Designing an antibody Fv against a bacterial HTH lysR-type domain-containing protein

How does an antibody hold a surface whose side chains are mostly polar or charged? This largely helical site mixes acids, bases and amides with a few hydrophobic residues, and burying any polar group costs it contact with water. The structures and binding effects below are all computed, and none is an experimental finding.

Target: MLDFRMETFLTVCNDMNFTHAAEHLNLTQPAVSQHIKHLEKTYGTELFIRDKKKLRLTPAGEILRSALETMRNDENTLKNECRRV

Starting Fv: VH: DVQLQESGPSLVKPSQTLSLTCSVTGDSISSDRWSWIRKFPGNRLEYMGYVGVSGIRYYNPSLKSRISITRDTSKNQYYLDLNSVTTEDTATYYCANSSFDYWGQGTLVTVSA VL: DIVLTQSPATLSVTPGNSVSLSCRASQSVGTYLHWYQQKSHESPRLLIKYASHSESGIPSRFRGRGRGTRFRLSINSVETEDFGMYFCQQTYYLPYTFGGGTKLEIK

Backbone model:
Amino acid sequence: MLDFRMETFLTVCNDMNFTHAAEHLNLTQPAVSQHIKHLEKTYGTELFIRDKKKLRLTPAGEILRSALETMRNDENTLKNECRRV
Amino acid sequence: DVQLQESGPSLVKPSQTLSLTCSVTGDSISSDRWSWIRKFPGNRLEYMGYVGVSGIRYYNPSLKSRISITRDTSKNQYYLDLNSVTTEDTATYYCANSSFDYWGQGTLVTVSA
Amino acid sequence: DIVLTQSPATLSVTPGNSVSLSCRASQSVGTYLHWYQQKSHESPRLLIKYASHSESGIPSRFRGRGRGTRFRLSINSVETEDFGMYFCQQTYYLPYTFGGGTKLEIK
Repeated sequence: MLDFRMETFLTVCNDMNFTHAAEHLNLTQPAVSQHIKHLEKTYGTELFIRDKKKLRLTPAGEILRSALETMRNDENTLKNECRRV
Repeated sequence: DVQLQESGPSLVKPSQTLSLTCSVTGDSISSDRWSWIRKFPGNRLEYMGYVGVSGIRYYNPSLKSRISITRDTSKNQYYLDLNSVTTEDTATYYCANSSFDYWGQGTLVTVSA
Repeated sequence: DIVLTQSPATLSVTPGNSVSLSCRASQSVGTYLHWYQQKSHESPRLLIKYASHSESGIPSRFRGRGRGTRFRLSINSVETEDFGMYFCQQTYYLPYTFGGGTKLEIK
């Protein structure tokens, strides 16, 4: 259901590390960065910032993370409801 | 390094509100998600919910009408309130950061008449 | 909710031998499956995240693998410090859920 760039975003959110996300997704770190930059352009704002050398979500980043998690849960609920019939 | 420490009463009577505090050092609570988890007798773990960046909250639906997770960024603390407790809420309560690599020591709360 | 079923419930082993712990999810969680160790009177300790990625400072004898619904934690040459409870956790669907645990004890 989710765009592959949104899956990249959620993967980065899990431990706040682009390199680890790249390894997990079998992508290069530059590809992960490009996926995130694409999303930032789409939403017109930064989704991550560096704070004391630590990667963190911006408020917009957290809004997106929460919305995507909800969408993933809703897709699962839909799949389960379809299987009941 | 981030450190978390739970505090609050160890004994709560049925029907009362269980209220706990998590004190965080080594990081600002305004820039991450902060979770509550509990472990029941018999080693069952339950994820309770979080308070996140910009105050966004998530509560486990099993607890939604009873649970509140709040924060005070000036004290660098976040809180659990669990209403209308029963003996089934007896558990060790943990606070943890978003990646679950830092946990508090845990605090046992017993609900007993 | 995603149910995580851990087996066996208890695993008795002589130090120096190797063991494998199982975690099965009721539906696919991709690789969003994590392993914790918890000793008596301690907090959970994250060992492995994303099925196979060791946390910093975790001994190499701990190795995770799996994807989808079936996951395993291997402990090669178990040491006396390894005895305790092991939990799997999924973080793909909210609420996050934990397995019921495997107790690793001395034989």

Numbering runs sequentially along each chain. Binder residues are marked VH or VL, and their partners belong to the target. Each step is compared with the reference, the best design so far.

Step 1. VH V53I/S54A comes with VL Y32W. VH V53 packs against P59 and E62, VH S54 grazes P59, and VL Y32 hydrogen-bonds to T11 and touches N14. Is this variant's binding stronger or weaker? Prediction: stronger, and it becomes the reference. VH I53 also reaches L57, and VH A54 settles against P59. VL W32 hydrogen-bonds to E7 and covers L10, T11 and N14. Extra nonpolar contact may explain the gain, though no single substitution can take the credit.

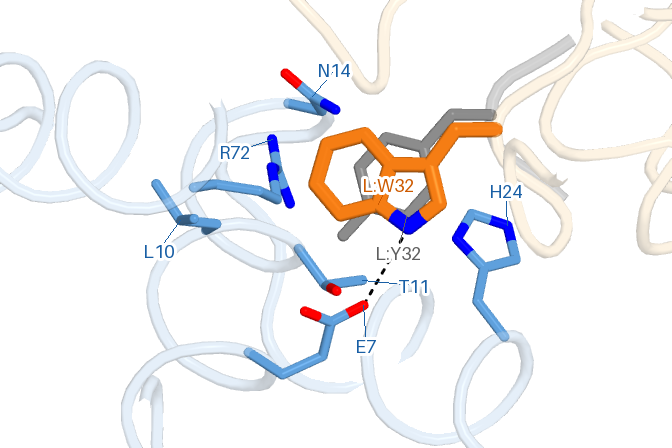
VL Y32W near target E7, L10, T11 and N14, with the old side chain gray, the new one orange and target residues blue. In every panel, a dashed line is a polar contact in that particular model; the discussion ignores those that don't recur across predictions.

Step 2. VH S28D replaces a serine with no lasting target contact. Would ordering it give me a better binder? Prediction: no, an equivalent one, so the reference stays. The aspartate finds no steady partner either, which probably leaves its charge in water.

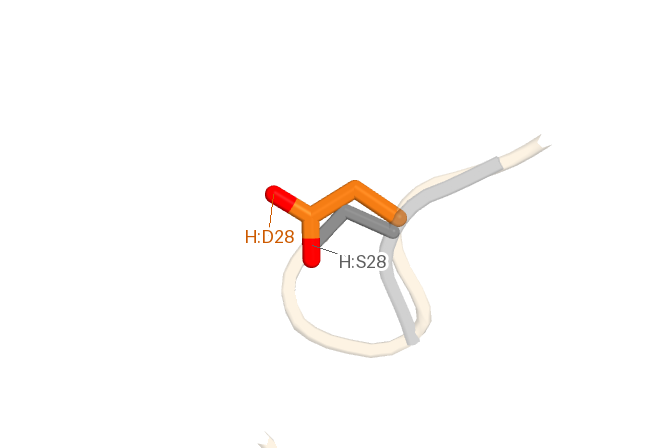
VH S28D, with no target residue close enough to draw.

Step 3. VL W32Q replaces the tryptophan that hydrogen-bonds to E7 and lies against L10, T11 and N14. Is it worth pursuing for binding? Prediction: yes, it binds better and becomes the reference. VL Q32 trades those contacts for a hydrogen bond to N14. VL Y50 moves its own bond to the N14 backbone and regains contact with D15. An amide suits this polar patch, but the contacts do not clearly explain why it comes out ahead.

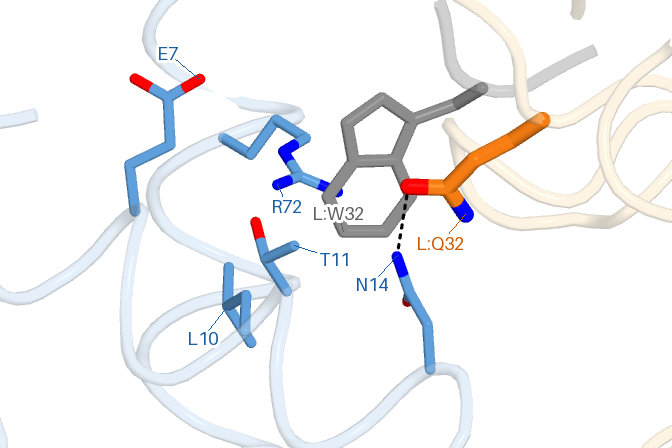
VL W32Q beside target E7, L10, T11 and N14.

Step 4. VH S31Y/I56V comes with VL G30S. VH S31 touches R56 and hydrogen-bonds to it through the backbone, VH I56 packs against E62 and I63, and VL G30 has no steady partner. How do these substitutions alter the interaction? Prediction: they leave it about the same, and none is kept. VH Y31 rests on R56 without the hydrogen bond, VH V56 retains both partners, and VL S30 adds no contact. Similar packing plausibly accounts for the similar result.

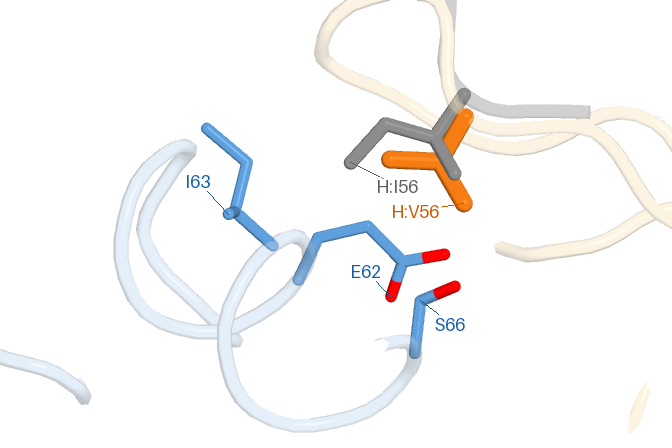
VH I56V beside target E62, I63 and S66.

Step 5. VH D27K/S31Q comes with VL Y92D/L94P. VH D27 forms salt bridges with K54 and R56, and VH S31 also contacts R56. VL Y92 and L94 pack on R72 and E69, with backbone hydrogen bonds to R72 and N73 respectively. Would this variant hurt the grip? Prediction: yes, it would weaken binding greatly, and it is set aside. No reliable bound arrangement emerges, so new contacts cannot be read. Lysine could repel the two basic partners, and proline lacks a backbone NH to donate, but these causes remain unseparated.

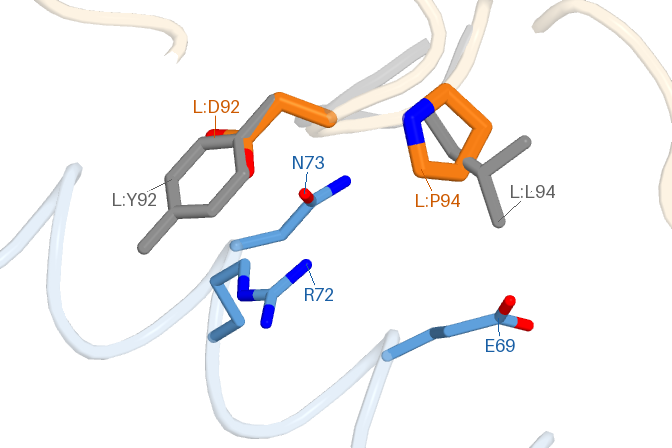
VL Y92D/L94P laid onto the earlier design's pose, near target E69, R72 and N73.

Step 6. VH S31L/S98N comes with VL Q32W. VH S31 contacts R56, VH S98 has no steady partner, and VL Q32 hydrogen-bonds to N14. Is binding stronger or weaker? Prediction: neither; it is about equal, and the reference stays. VH N98 hydrogen-bonds to R65 and the C13 backbone, and VL W32 recovers its earlier contacts. VH L31 packs on R56 without the backbone bond. Gains and losses may cancel.

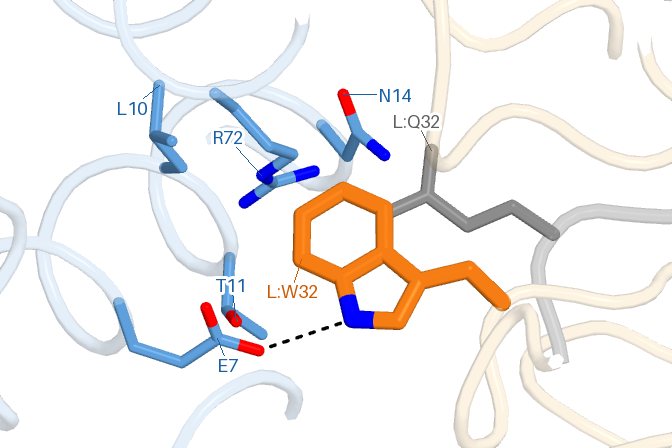
VL Q32W near target E7, L10, T11 and N14.

Step 7. VH S31Y/I56V/S98N comes with VL Q32W. The old residues touch R56 (VH S31), E62 and I63 (VH I56), nothing steadily (VH S98), and N14 (VL Q32). Would ordering this give me a better binder? Prediction: yes, and all four substitutions enter the reference. VH Y31 hydrogen-bonds to D51 and packs on D51 and R56, while VH D32 gains a salt bridge to R56. VH V56 keeps only E62, VH N98 bonds to C13 and R65, and VL W32 engages E7, L10 and T11. Each substitution appeared in step 4 or 6 without a net gain, so the benefit seems to depend on the combination.

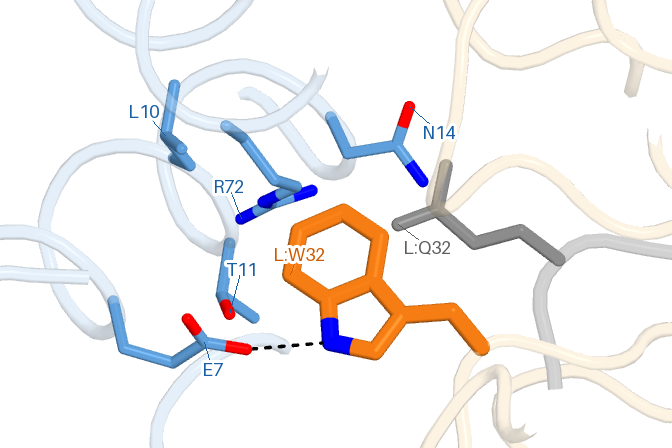
VL Q32W with target E7, L10, T11, N14 and R72.

Step 8. VH D27N comes with VL W32F/Y92M. VH D27 pairs with K54 and R56, VL W32 contacts E7, L10 and T11, and VL Y92 holds R72. Is this worth pursuing for binding? Prediction: no, it binds far worse and is dropped. The Fv shifts on the target: VH N27 has no steady partner, VL F32 lands on E62, I63 and S66, and VL M92 meets R65. Removing both a charge and the indole's hydrogen-bond donor may undermine the original placement.

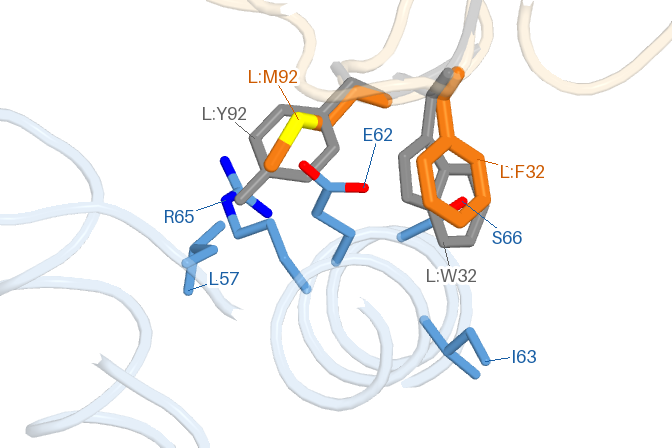
VL W32F/Y92M near target E62, I63, R65 and S66, with the old binder laid onto the new pose.

Step 9. VH Y31L/N98G comes with VL H53F. VH Y31 contacts D51 and R56, and VH N98 bonds to C13 and R65. VL H53 packs on E23 and H24 and hydrogen-bonds to the E23 backbone. How is the interaction altered? Prediction: it is diminished, so the reference stands. VH L31 holds R56 but loses D51, VH G98 has no steady contact, and the VH D32 salt bridge disappears. VL F53 keeps only the packing. The lost polar contacts are a likely cost.

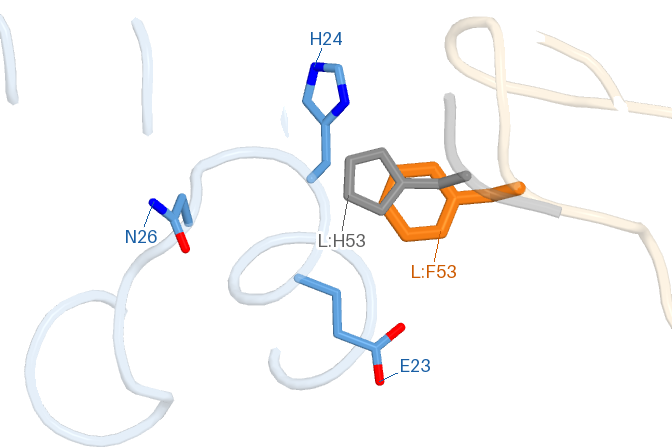
VL H53F beside target E23, H24 and N26.

Step 10. VL H53F now comes alone, replacing the histidine that touches E23 and H24. Would it hurt the grip? Prediction: no, binding should hold steady, and the reference is unchanged. Phenylalanine preserves the packing without the hydrogen bond. That bond therefore seems dispensable, which points to the VH substitutions as the problem in step 9.

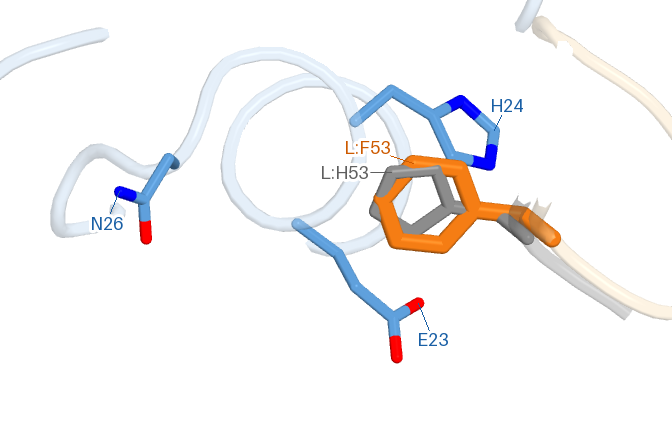
The single substitution VL H53F near target E23, H24 and N26.

Step 11. VH D27S/N98D comes with VL Y92V. VH D27 pairs with K54 and R56, VH N98 bonds to C13 and R65, and VL Y92 holds R72. Is binding stronger or weaker? Prediction: weaker, and the variant is not kept. VH D98 forms a salt bridge with R65 but loses the C13 bond, VH S27 has no steady partner, and VL V92 keeps both kinds of contact with R72. The new ion pair apparently cannot repay what is lost.

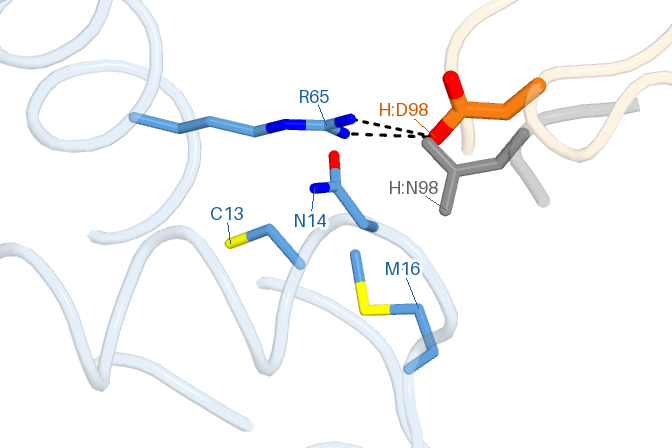
VH N98D near target C13, N14, M16 and R65.

Step 12. VL L94I replaces a leucine that packs on E69 and bonds to N73 through its backbone. Would ordering it give me a better binder? Prediction: no, an equivalent one, so leucine stays. Isoleucine retains both contacts and also leans on N73. Either aliphatic shape seems to fit.

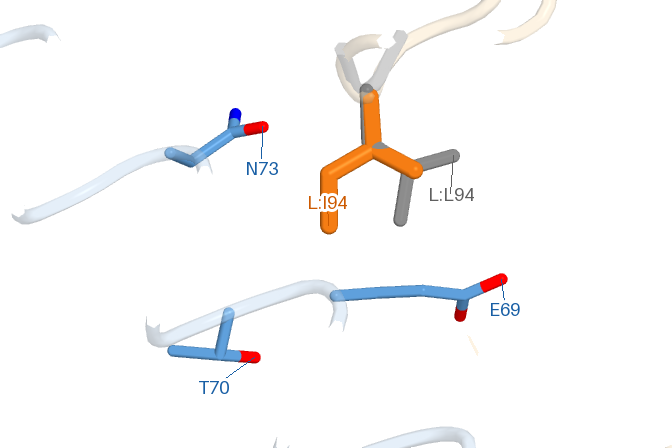
VL L94I beside target E69, T70 and N73.

Step 13. VH S28P/R33N comes with VL Y92S. VH S28 grazes R56, and VL Y92 holds R72. VH R33 forms salt bridges with E62 and E69 while packing against the like-charged R65. Is this worth pursuing for binding? Prediction: no, it binds far worse and is discarded. VH N33 offers just a hydrogen bond to E62, VL S92 keeps only the backbone bond to R72, and VH P28 still grazes R56. Losing the arginine's salt bridges probably outweighs any relief from repulsion, though the other substitutions may contribute.

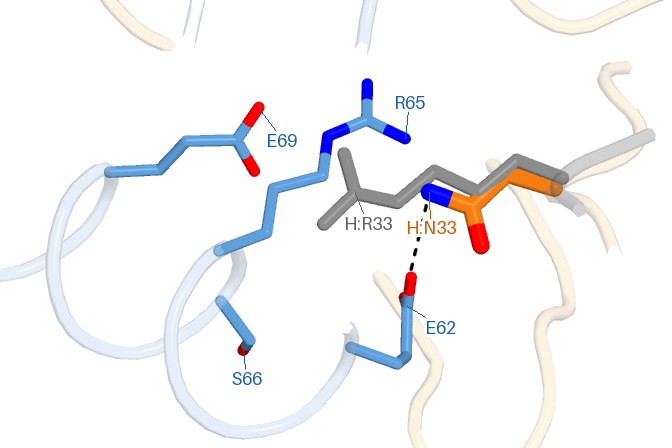
VH R33N among target E62, R65, S66 and E69.

Step 14. VH N98L comes with VL Y50H/L94I/Y96P. VH N98 bonds to C13 and R65, and VL Y50 bonds to N14 and packs on T11, N14 and H24. VL L94 contacts E69 and N73, and VL Y96 brushes E69. What happens to the interaction? Prediction: it is greatly diminished, and the reference stays. The Fv moves, leaving all four new residues without steady contacts. Since VL L94I is tolerated alone, suspicion falls on the other three, through lost hydrogen bonds or a loop reshaped by proline.

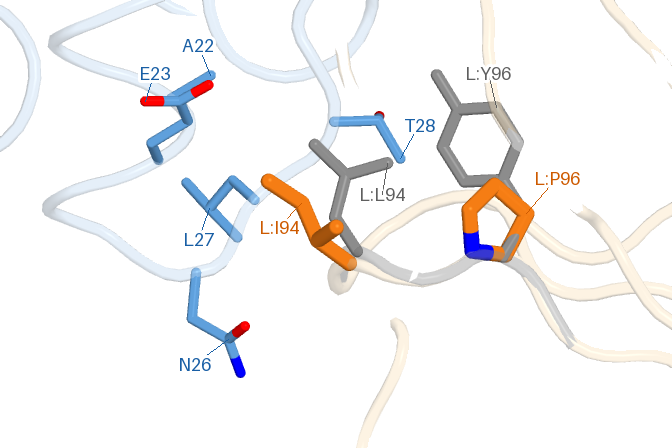
VL L94I/Y96P near target A22, E23, N26, L27 and T28, with the old binder laid onto the new pose.

Step 15. VH Y31L comes with VL Y92G/L94N. VH Y31 contacts D51 and R56, VL Y92 holds R72, and VL L94 contacts E69 and N73. Would this hurt the grip? Prediction: yes, it would weaken binding, so it is not kept. Both VL positions retain their backbone bonds but lose their packing. VH L31 touches only R56, and the VH D32 salt bridge goes too. Backbone bonds alone seem unable to make up for the missing side-chain contacts.

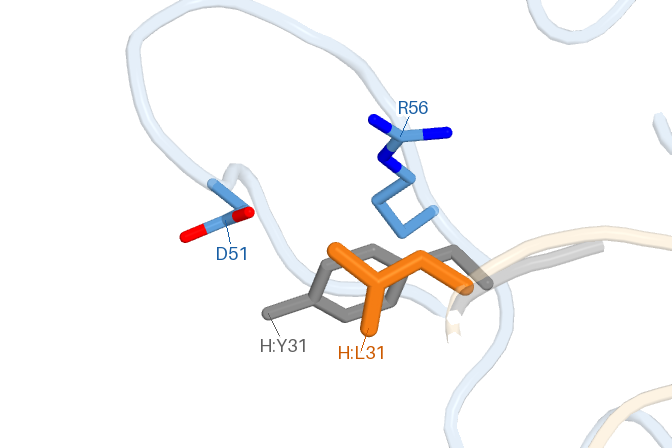
VH Y31L beside target D51 and R56.

Step 16. VH S99E replaces a serine that hydrogen-bonds to the N14 backbone. Is binding stronger or weaker? Prediction: neither; it is about equal, and serine stays. Glutamate exchanges the bond for packing on D15 and M16, apparently an even trade.

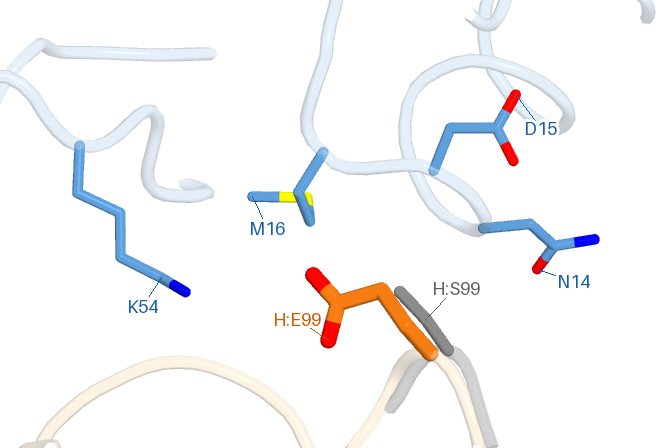
VH S99E near target N14, D15, M16 and K54.

The best design is the step 7 variant, carrying VH S31Y/V53I/S54A/I56V/S98N and VL Y32W. It is predicted to bind far better than the starting Fv, with a confidently modelled interface.

Final Fv: VH: DVQLQESGPSLVKPSQTLSLTCSVTGDSISYDRWSWIRKFPGNRLEYMGYVGIAGVRYYNPSLKSRISITRDTSKNQYYLDLNSVTTEDTATYYCANNSFDYWGQGTLVTVSA VL: DIVLTQSPATLSVTPGNSVSLSCRASQSVGTWLHWYQQKSHESPRLLIKYASHSESGIPSRFRGRGRGTRFRLSINSVETEDFGMYFCQQTYYLPYTFGGGTKLEIK

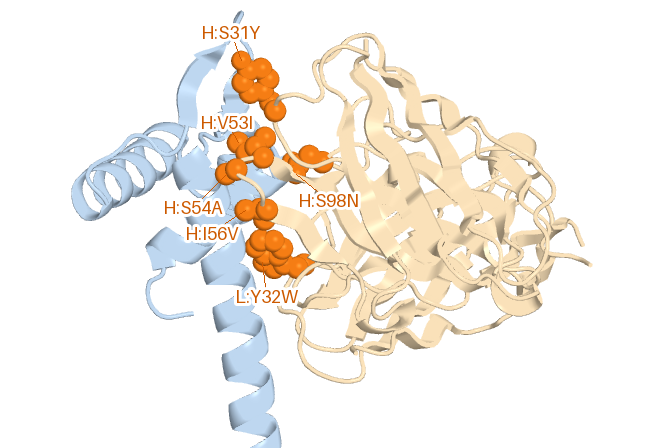
The final complex, with the target pale blue, the binder pale orange and side chains that differ from the start as orange spheres.

What does this target want from a binder? The predictions favor matched charges: acids at VH 27 and 32 facing the basic K54 and R56 patch, and arginine at VH 33 between E62 and E69. They favor tyrosine at VH 31 reaching D51, together with asparagine at VH 98 linking C13 and R65. Aliphatic residues at VH 53, 54 and 56 cover the surface around P59 and E62.

In VL, the favored design places Y50 against N14, packs Y92 and Y93 on R72, and sets leucine or isoleucine at 94 against E69. VL 32 depends on context: glutamine wins the direct comparison, yet tryptophan belongs to the best combination. VH 28, VH 99 and VL 53 tolerate the single substitutions tried.

The predictions argue against removing the charges at VH 27 and 33, stripping the hydrogen bonds at VH 31 and 98, or giving up the packing at VL 50, 92 and 94. These warnings all come from combined substitutions, so each position's share remains uncertain.